The surface that this nanobody (VHH) covers is one face of a helix and the edge of a neighbouring strand on its target, a thioredoxin family protein from Actinomycetota. The helix presents nonpolar side chains flanked by charged ones, while the strand exposes backbone groups able to form hydrogen bonds. The structures and binding effects described here, however plausible, are computed rather than measured.

The target sequence is: MRIDLLHVADCPNLVVSRDRVVMALGRAGAAATVHEREVTTPEEAERSGMSGSPTILIDGLDPFRGAGPSLTCRLYRSGDTVEGAPPLDALIEAFTR

The starting binder is: QVKLQESGGGLVQPGGSLRLSCASSVPVSSFLRTGWYRQAPGKQRELVAGIYRPGSTEYADSVKGRFTISRDDAKNTVFLQMNSLTTEDTAVYYCNAIVASERRFDQYWGQGTQVTVSS

Numbering runs sequentially along each chain, not by an antibody scheme. At the outset, binder residues L32 and R33 of CDR1, Y52 of CDR2, and I98 and F105 of CDR3 gather around V22 on the target's helix. CDR3 also runs along the strand, where the backbones of binder R103 and F105 pair with those of target E36 and V34. Each step edits the best design so far, initially this one.

In the first step, the I98→P/R104→P variant's predicted grip on the target is far looser than before. Binder I98 rests on target V22 and binder R104 on target H35, but the variant cannot be placed reliably. Proline restricts the backbone and lacks an amide hydrogen, so the pair may distort the stretch of CDR3 that meets the strand. Both edits are dropped.

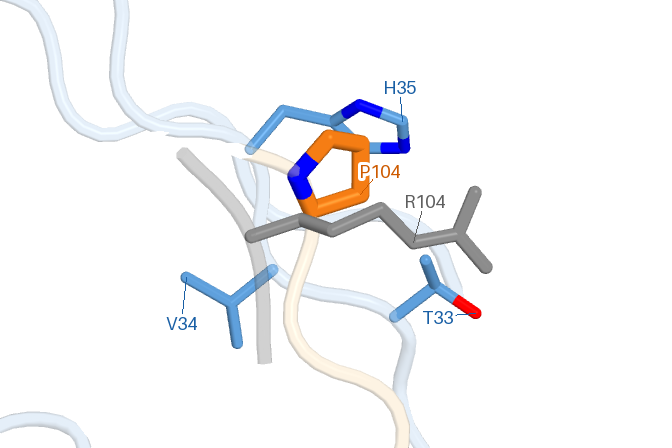
R104→P beside target T33, V34 and H35, with the old side chain in gray, the new one in orange and target residues in blue. In every panel, a dashed line is a polar contact in that particular model; a bond that most other predictions lack is treated as absent in the text.

With L32→F/R104→L/F105→W present, the binder's hold is expected to loosen greatly, and the edits are discarded. Binder L32 and F105 share target V22, and binder R104 lies against target H35. Larger rings could crowd the helix, although the variant has no dependable placement in which to check this.

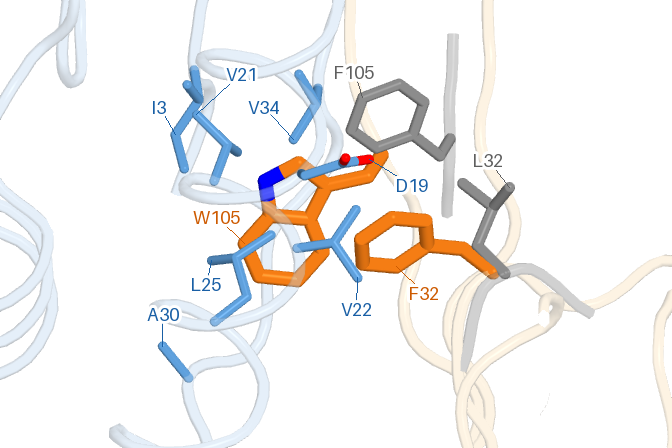
F105→W and L32→F, with the variant laid onto the earlier design's pose, near target D19, V22, L25 and V34.

The Y52→T mutant should bind less avidly than the best design so far, which stays unchanged. The binder's tyrosine covers target V22 and M23, whereas with threonine the binding geometry is uncertain. In this background, the shorter side chain seems to give up nonpolar contact without compensation.

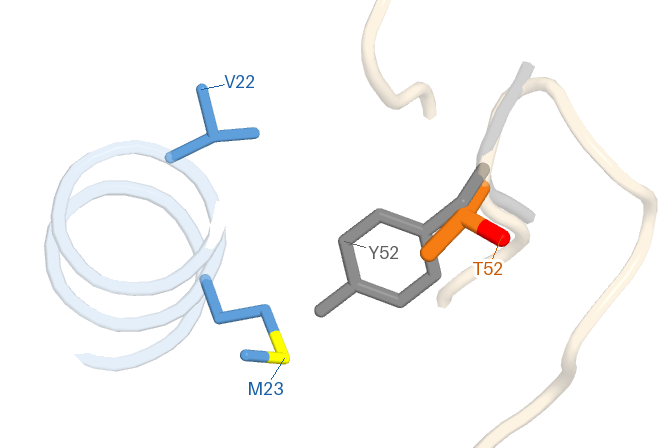
Y52→T beside target V22 and M23.

For L32→I/R104→M/F105→M, computed affinity shows a steep decline, so the starting design stands. The original residues touch both helix and strand, with binder F105 bridging target R18, V22, V34 and E36. Flexible methionine may replace that flat ring poorly, but no clear complex emerges and the edits cannot be judged separately.

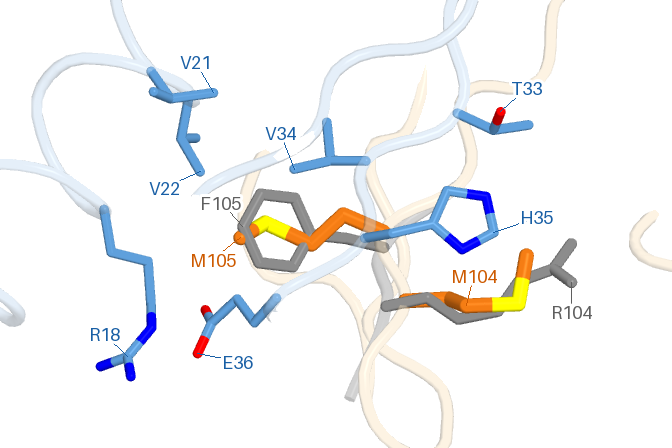
F105→M and R104→M near target R18, V22, V34, H35 and E36.

The pair I98→R/R104→N sharply weakens predicted affinity and is rejected. The contacts with target V22 and H35 can no longer be traced, because the binder's position becomes uncertain. A charge in place of isoleucine would plausibly be costly beside the nonpolar valine, though the asparagine may also contribute.

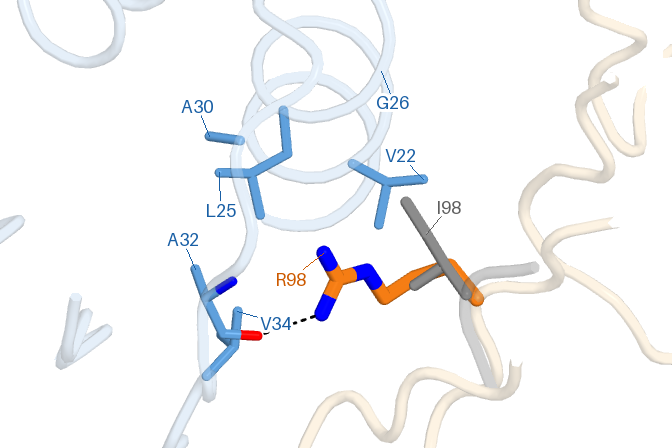
I98→R near target V22, L25, G26 and V34.

In brief, the prediction for E58→W/F105→E/Q107→F is much worse, and none of it is kept. These edits remove a salt bridge to target R27, the ring between helix and strand, and a hydrogen bond to the backbone of target A30. Any of these losses might explain why the variant finds no settled orientation.

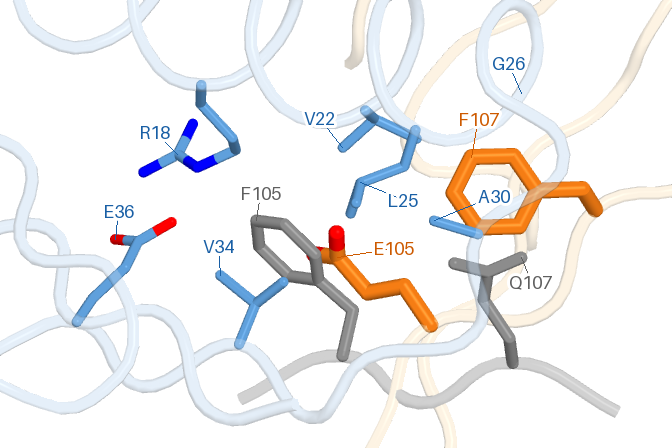
F105→E and Q107→F near target R18, V22, A30, V34 and E36.

The R103→G/Q107→E variant's modelled grip is much looser than before, and it too is set aside. Binder R103 bonds to target E36 through its backbone, which glycine could in principle also do, while binder Q107 bonds to the backbone of target A30. Glutamate cannot donate a hydrogen bond as glutamine does, but without a trustworthy structure this remains a conjecture.

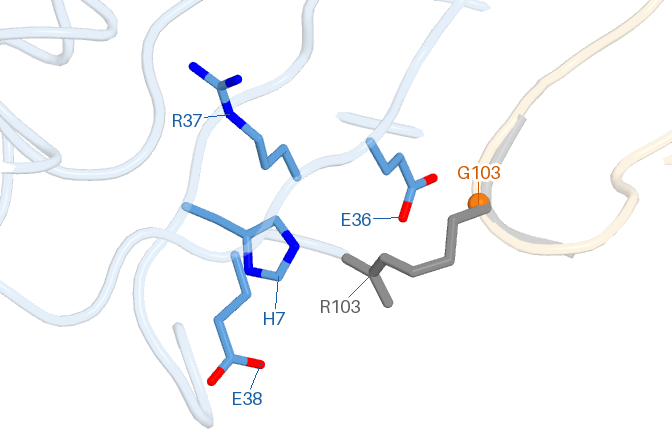
R103→G near target H7, E36, R37 and E38.

Provided P54→T/F105→Y is present, the binder's hold is predicted to tighten. Binder Y105 preserves the packing and backbone pairing of phenylalanine and adds hydrogen bonds to target R18 and E36, as suits a hydroxyl placed among charged neighbours. Binder position 54 makes no lasting contact before or after. Tyrosine therefore offers the more visible explanation, although its effect is not isolated, and both edits are carried forward.

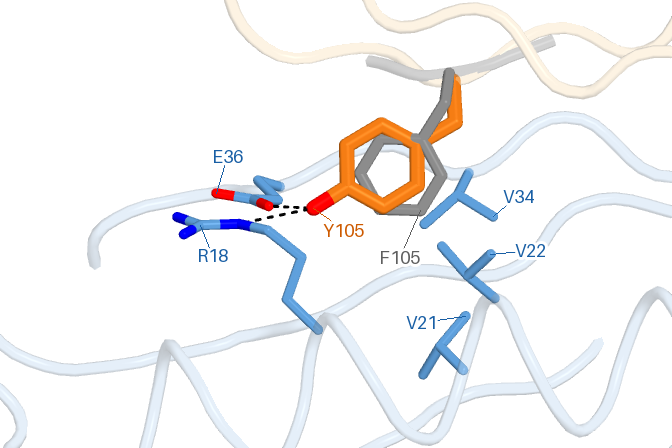
F105→Y among target R18, V21, V22, V34 and E36.

The I98→T/R103→V mutant should bind far less avidly than the best design so far, and is not retained. Binder I98 by now only grazes target V22, L25 and G26; threonine sits against V22, and valine keeps the backbone bond to target E36. These contacts do not explain so large a loss.

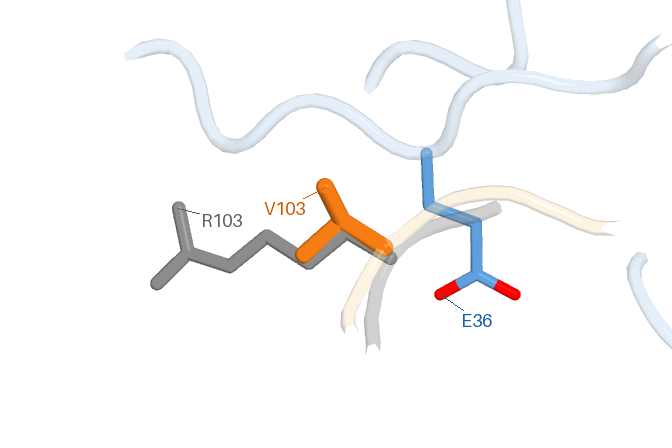
R103→V beside target E36.

With E58→W/Y105→D, computed affinity falls a long way, and the edits are dropped. The binder gives up its salt bridge to target R27 together with the tyrosine's ring and hydroxyl, and its placement becomes unreliable. Aspartate is probably too short to span helix and strand, and it may be repelled by target E36.

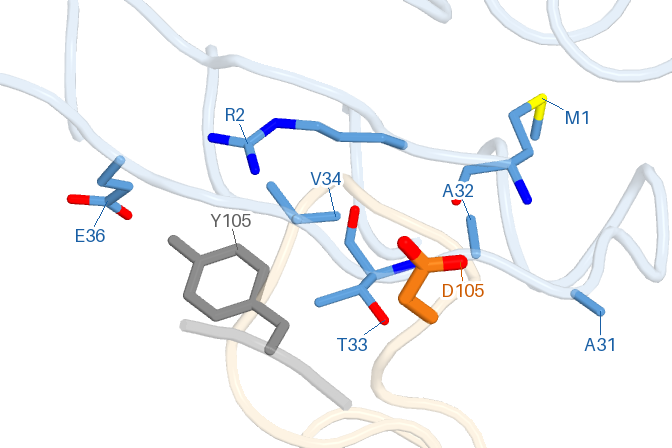
Y105→D, with the variant laid onto the earlier design's pose, near target A32, T33, V34 and E36.

The combination L32→V/R33→Q greatly weakens modelled affinity and is likewise abandoned. Both original residues lean on target V22, and binder R33 also reaches target G26. Shorter side chains may leave the helix poorly covered, though the new contacts cannot be established.

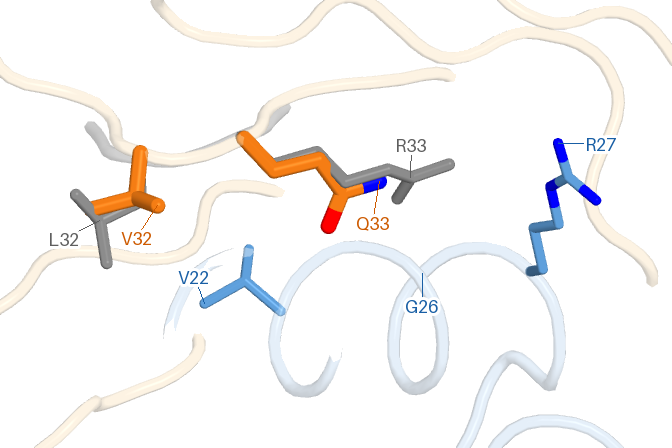
R33→Q and L32→V near target V22, G26 and R27.

When Y52→T is tried again, the prediction is, in a word, better. The binder shifts, and T52 leaves target V22, stays against M23, and touches and hydrogen-bonds to D19. Binder T54 now engages target D19 in the same ways. In exchange, binder Y105 loses target R18, binder Q107 loses its bond to target A30, and binder R53 approaches the like charge of target R18. Only P54→T/F105→Y distinguishes this background from the earlier attempt, which suggests that the two threonines cooperate around the aspartate. The edit is carried forward.

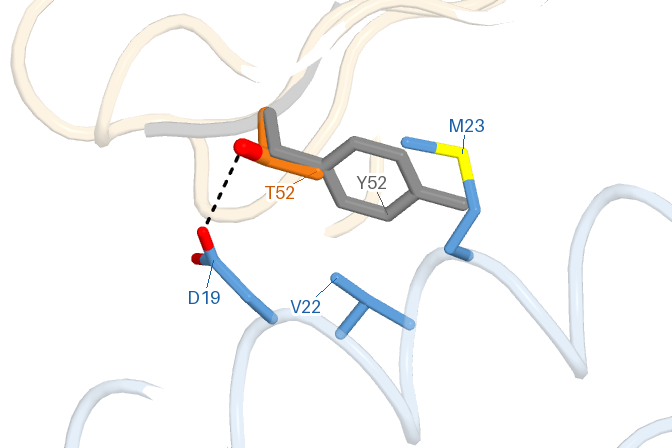
Y52→T, with the old binder laid onto the new pose, beside target D19, V22 and M23.

The E58→D/A100→L/R103→G variant's predicted grip is tighter than before, and all three edits are adopted. Binder L100 reaches target E36, where alanine has no steady contact, and binder G103 maintains the backbone bond to that residue. The shorter D58 loses the salt bridge and merely brushes target M23 and R27, while binder R33 and Y37 let go of target G26. The leucine's added packing may outweigh these losses, but no single edit can be credited.

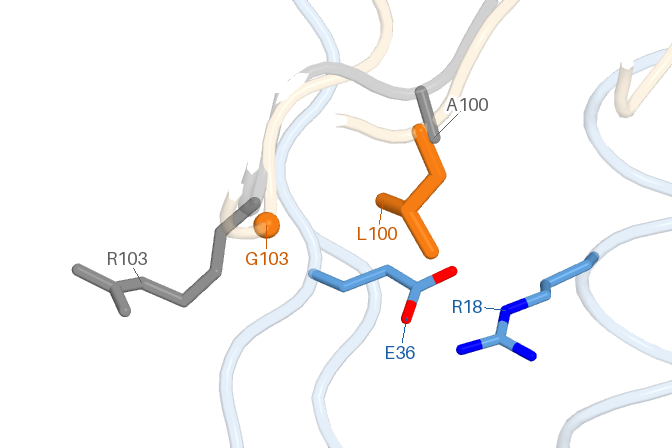
R103→G and A100→L near target R18 and E36.

With G103→T in place, the binder's hold is expected to stay about the same, so glycine remains. Both residues make the backbone hydrogen bond to target E36, an interaction that needs no particular side chain.

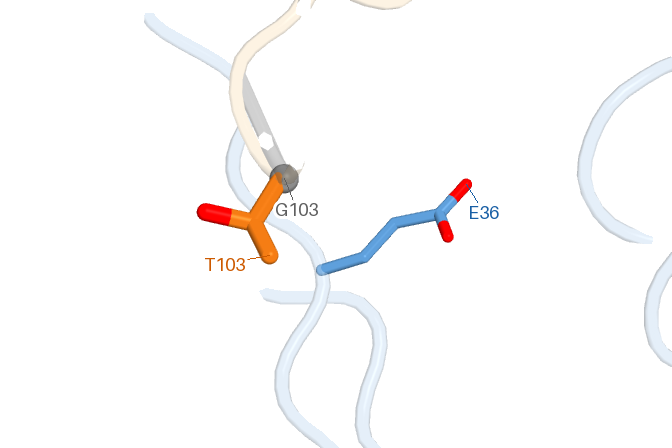
G103→T beside target E36.

The D58→Y mutant should bind about as avidly as the best design so far, and is not taken up. Tyrosine lies against target R27, which aspartate scarcely reaches, and binder L47 gains contact with target G26. Extra packing at this end of the helix apparently brings little net benefit.

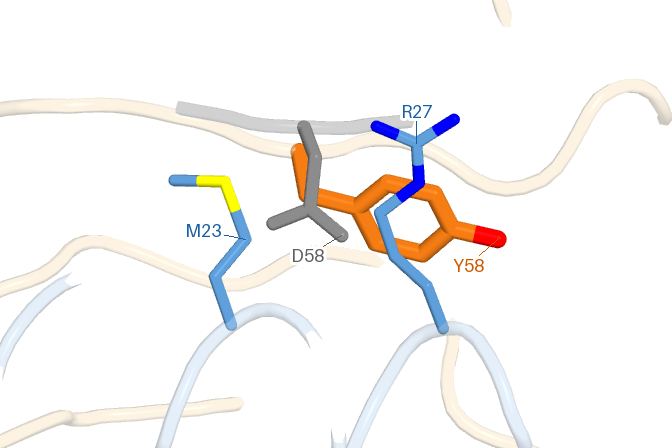
D58→Y beside target M23 and R27.

For L32→R/G103→S, computed affinity declines, and neither edit is kept. Binder R32 still touches target V22 but also presses against the positively charged target R18, while serine preserves the backbone bond to target E36. Repulsion is a reasonable, though unisolated, explanation, even as binder R53 ceases to lie near target R18 and binder Y37 regains its bond to target G26.

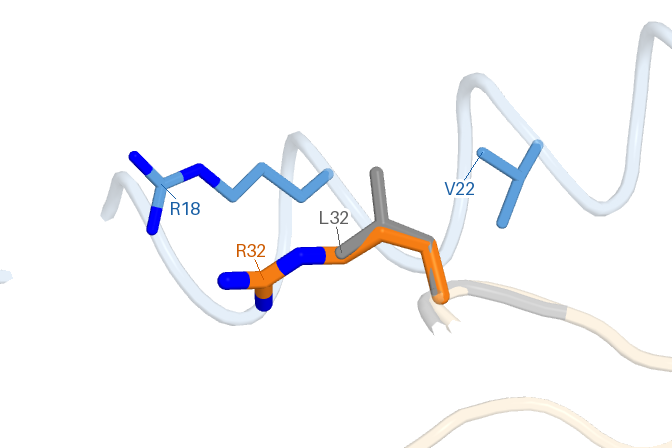
L32→R beside target R18 and V22.

The edit R33→L leaves predicted affinity essentially as it is, so arginine stays. Leucine forfeits a hydrogen bond to the backbone of target V22 but contacts both V22 and M23. Meanwhile binder L47 gains target G26 and binder T52 loses target M23, and these exchanges appear to cancel.

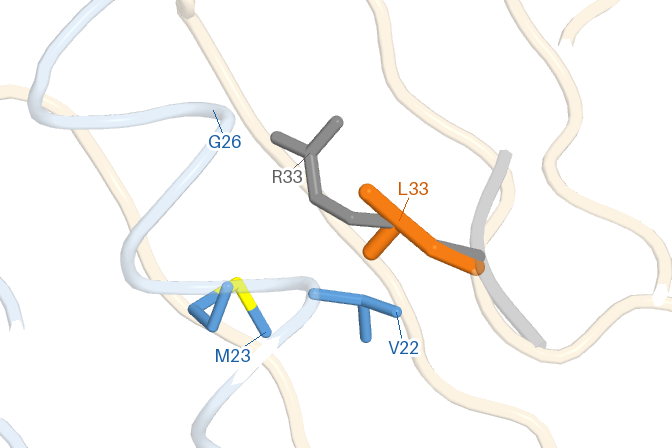
R33→L near target V22, M23 and G26.

Summed up in a word, the prediction for R53→K/G103→D is neutral, and the best design so far is unchanged. Lysine relieves the close approach to target R18 and only skims target D19, while aspartate keeps the backbone bond to target E36. The like-charge pairing at binder position 53 may thus cost little, unless the two edits offset each other.

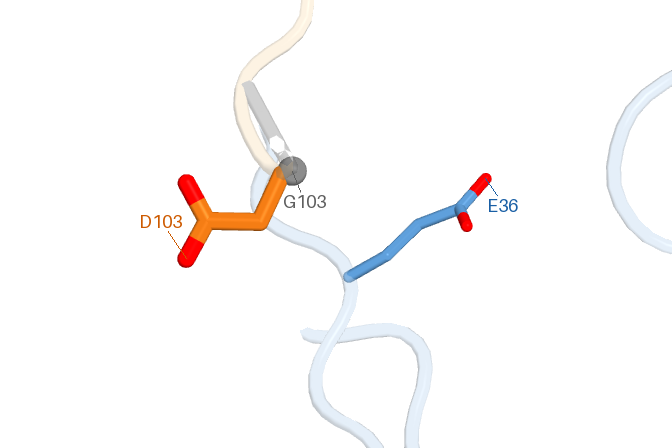
G103→D beside target E36.

The R33→I/T54→N/L100→Y variant's modelled grip is looser than before, and the edits are rejected. Isoleucine contacts target V22 and M23 much as leucine does at that position, and tyrosine still rests on target E36. Binder N54 hydrogen-bonds to target D19 but no longer fits closely against it, and binder T52 loses its own bond there. Disturbance around D19 is the likeliest reading, though the edits are not separated.

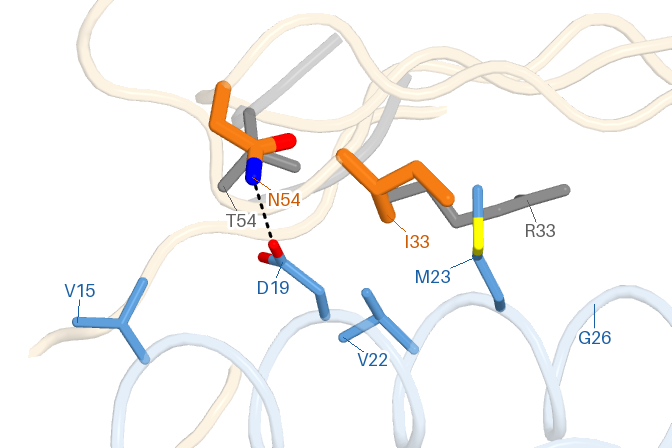
R33→I and T54→N near target V15, D19, V22, M23 and G26.

The best design overall carries Y52→T/P54→T/E58→D/A100→L/R103→G/F105→Y. It is predicted to bind far better than the starting design, and its interface is modelled with confidence.

Its sequence is: QVKLQESGGGLVQPGGSLRLSCASSVPVSSFLRTGWYRQAPGKQRELVAGITRTGSTDYADSVKGRFTISRDDAKNTVFLQMNSLTTEDTAVYYCNAIVLSEGRYDQYWGQGTQVTVSS

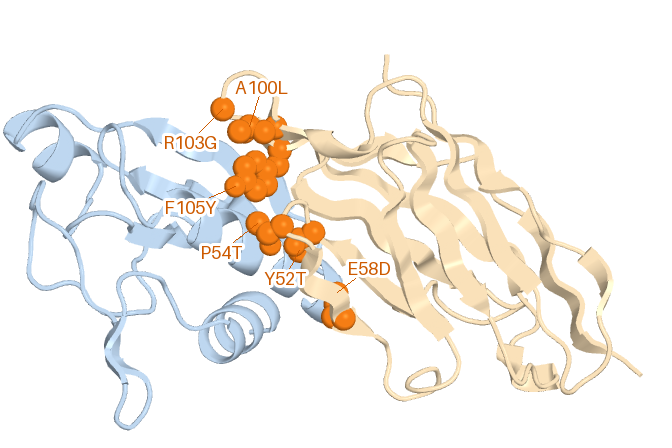
The whole final complex, with the target in pale blue, the binder in pale orange and the side chains that differ from the start as orange spheres.

The predictions favor a binder that covers target V22 with nonpolar surface while pairing with the adjacent strand. Binder L32, I98 and R33 supply that cover, with leucine an even exchange at 33. Tyrosine is the favored residue at binder position 105, where it links helix to strand and hydrogen-bonds to target E36. Small hydroxyl side chains at binder positions 52 and 54 suit target D19, but threonine at 52 helps only after P54→T/F105→Y. Along the strand, the favored design pairs the backbones of 103 and 105 with target E36 and V34, and lays L100 against target E36 and R104 against target H35. There is latitude at binder position 103, which accepts glycine, threonine or aspartate, and at 58, where the salt bridge appears dispensable.

The features to avoid are less certain, since they arise in combined edits. The predictions disfavor variants that put proline into the contacting stretch of CDR3, acidic residues, methionine or tryptophan at 105, polar or charged residues at 98, or a positive charge at 32 beside target R18, as well as those that disturb the threonine pair at target D19.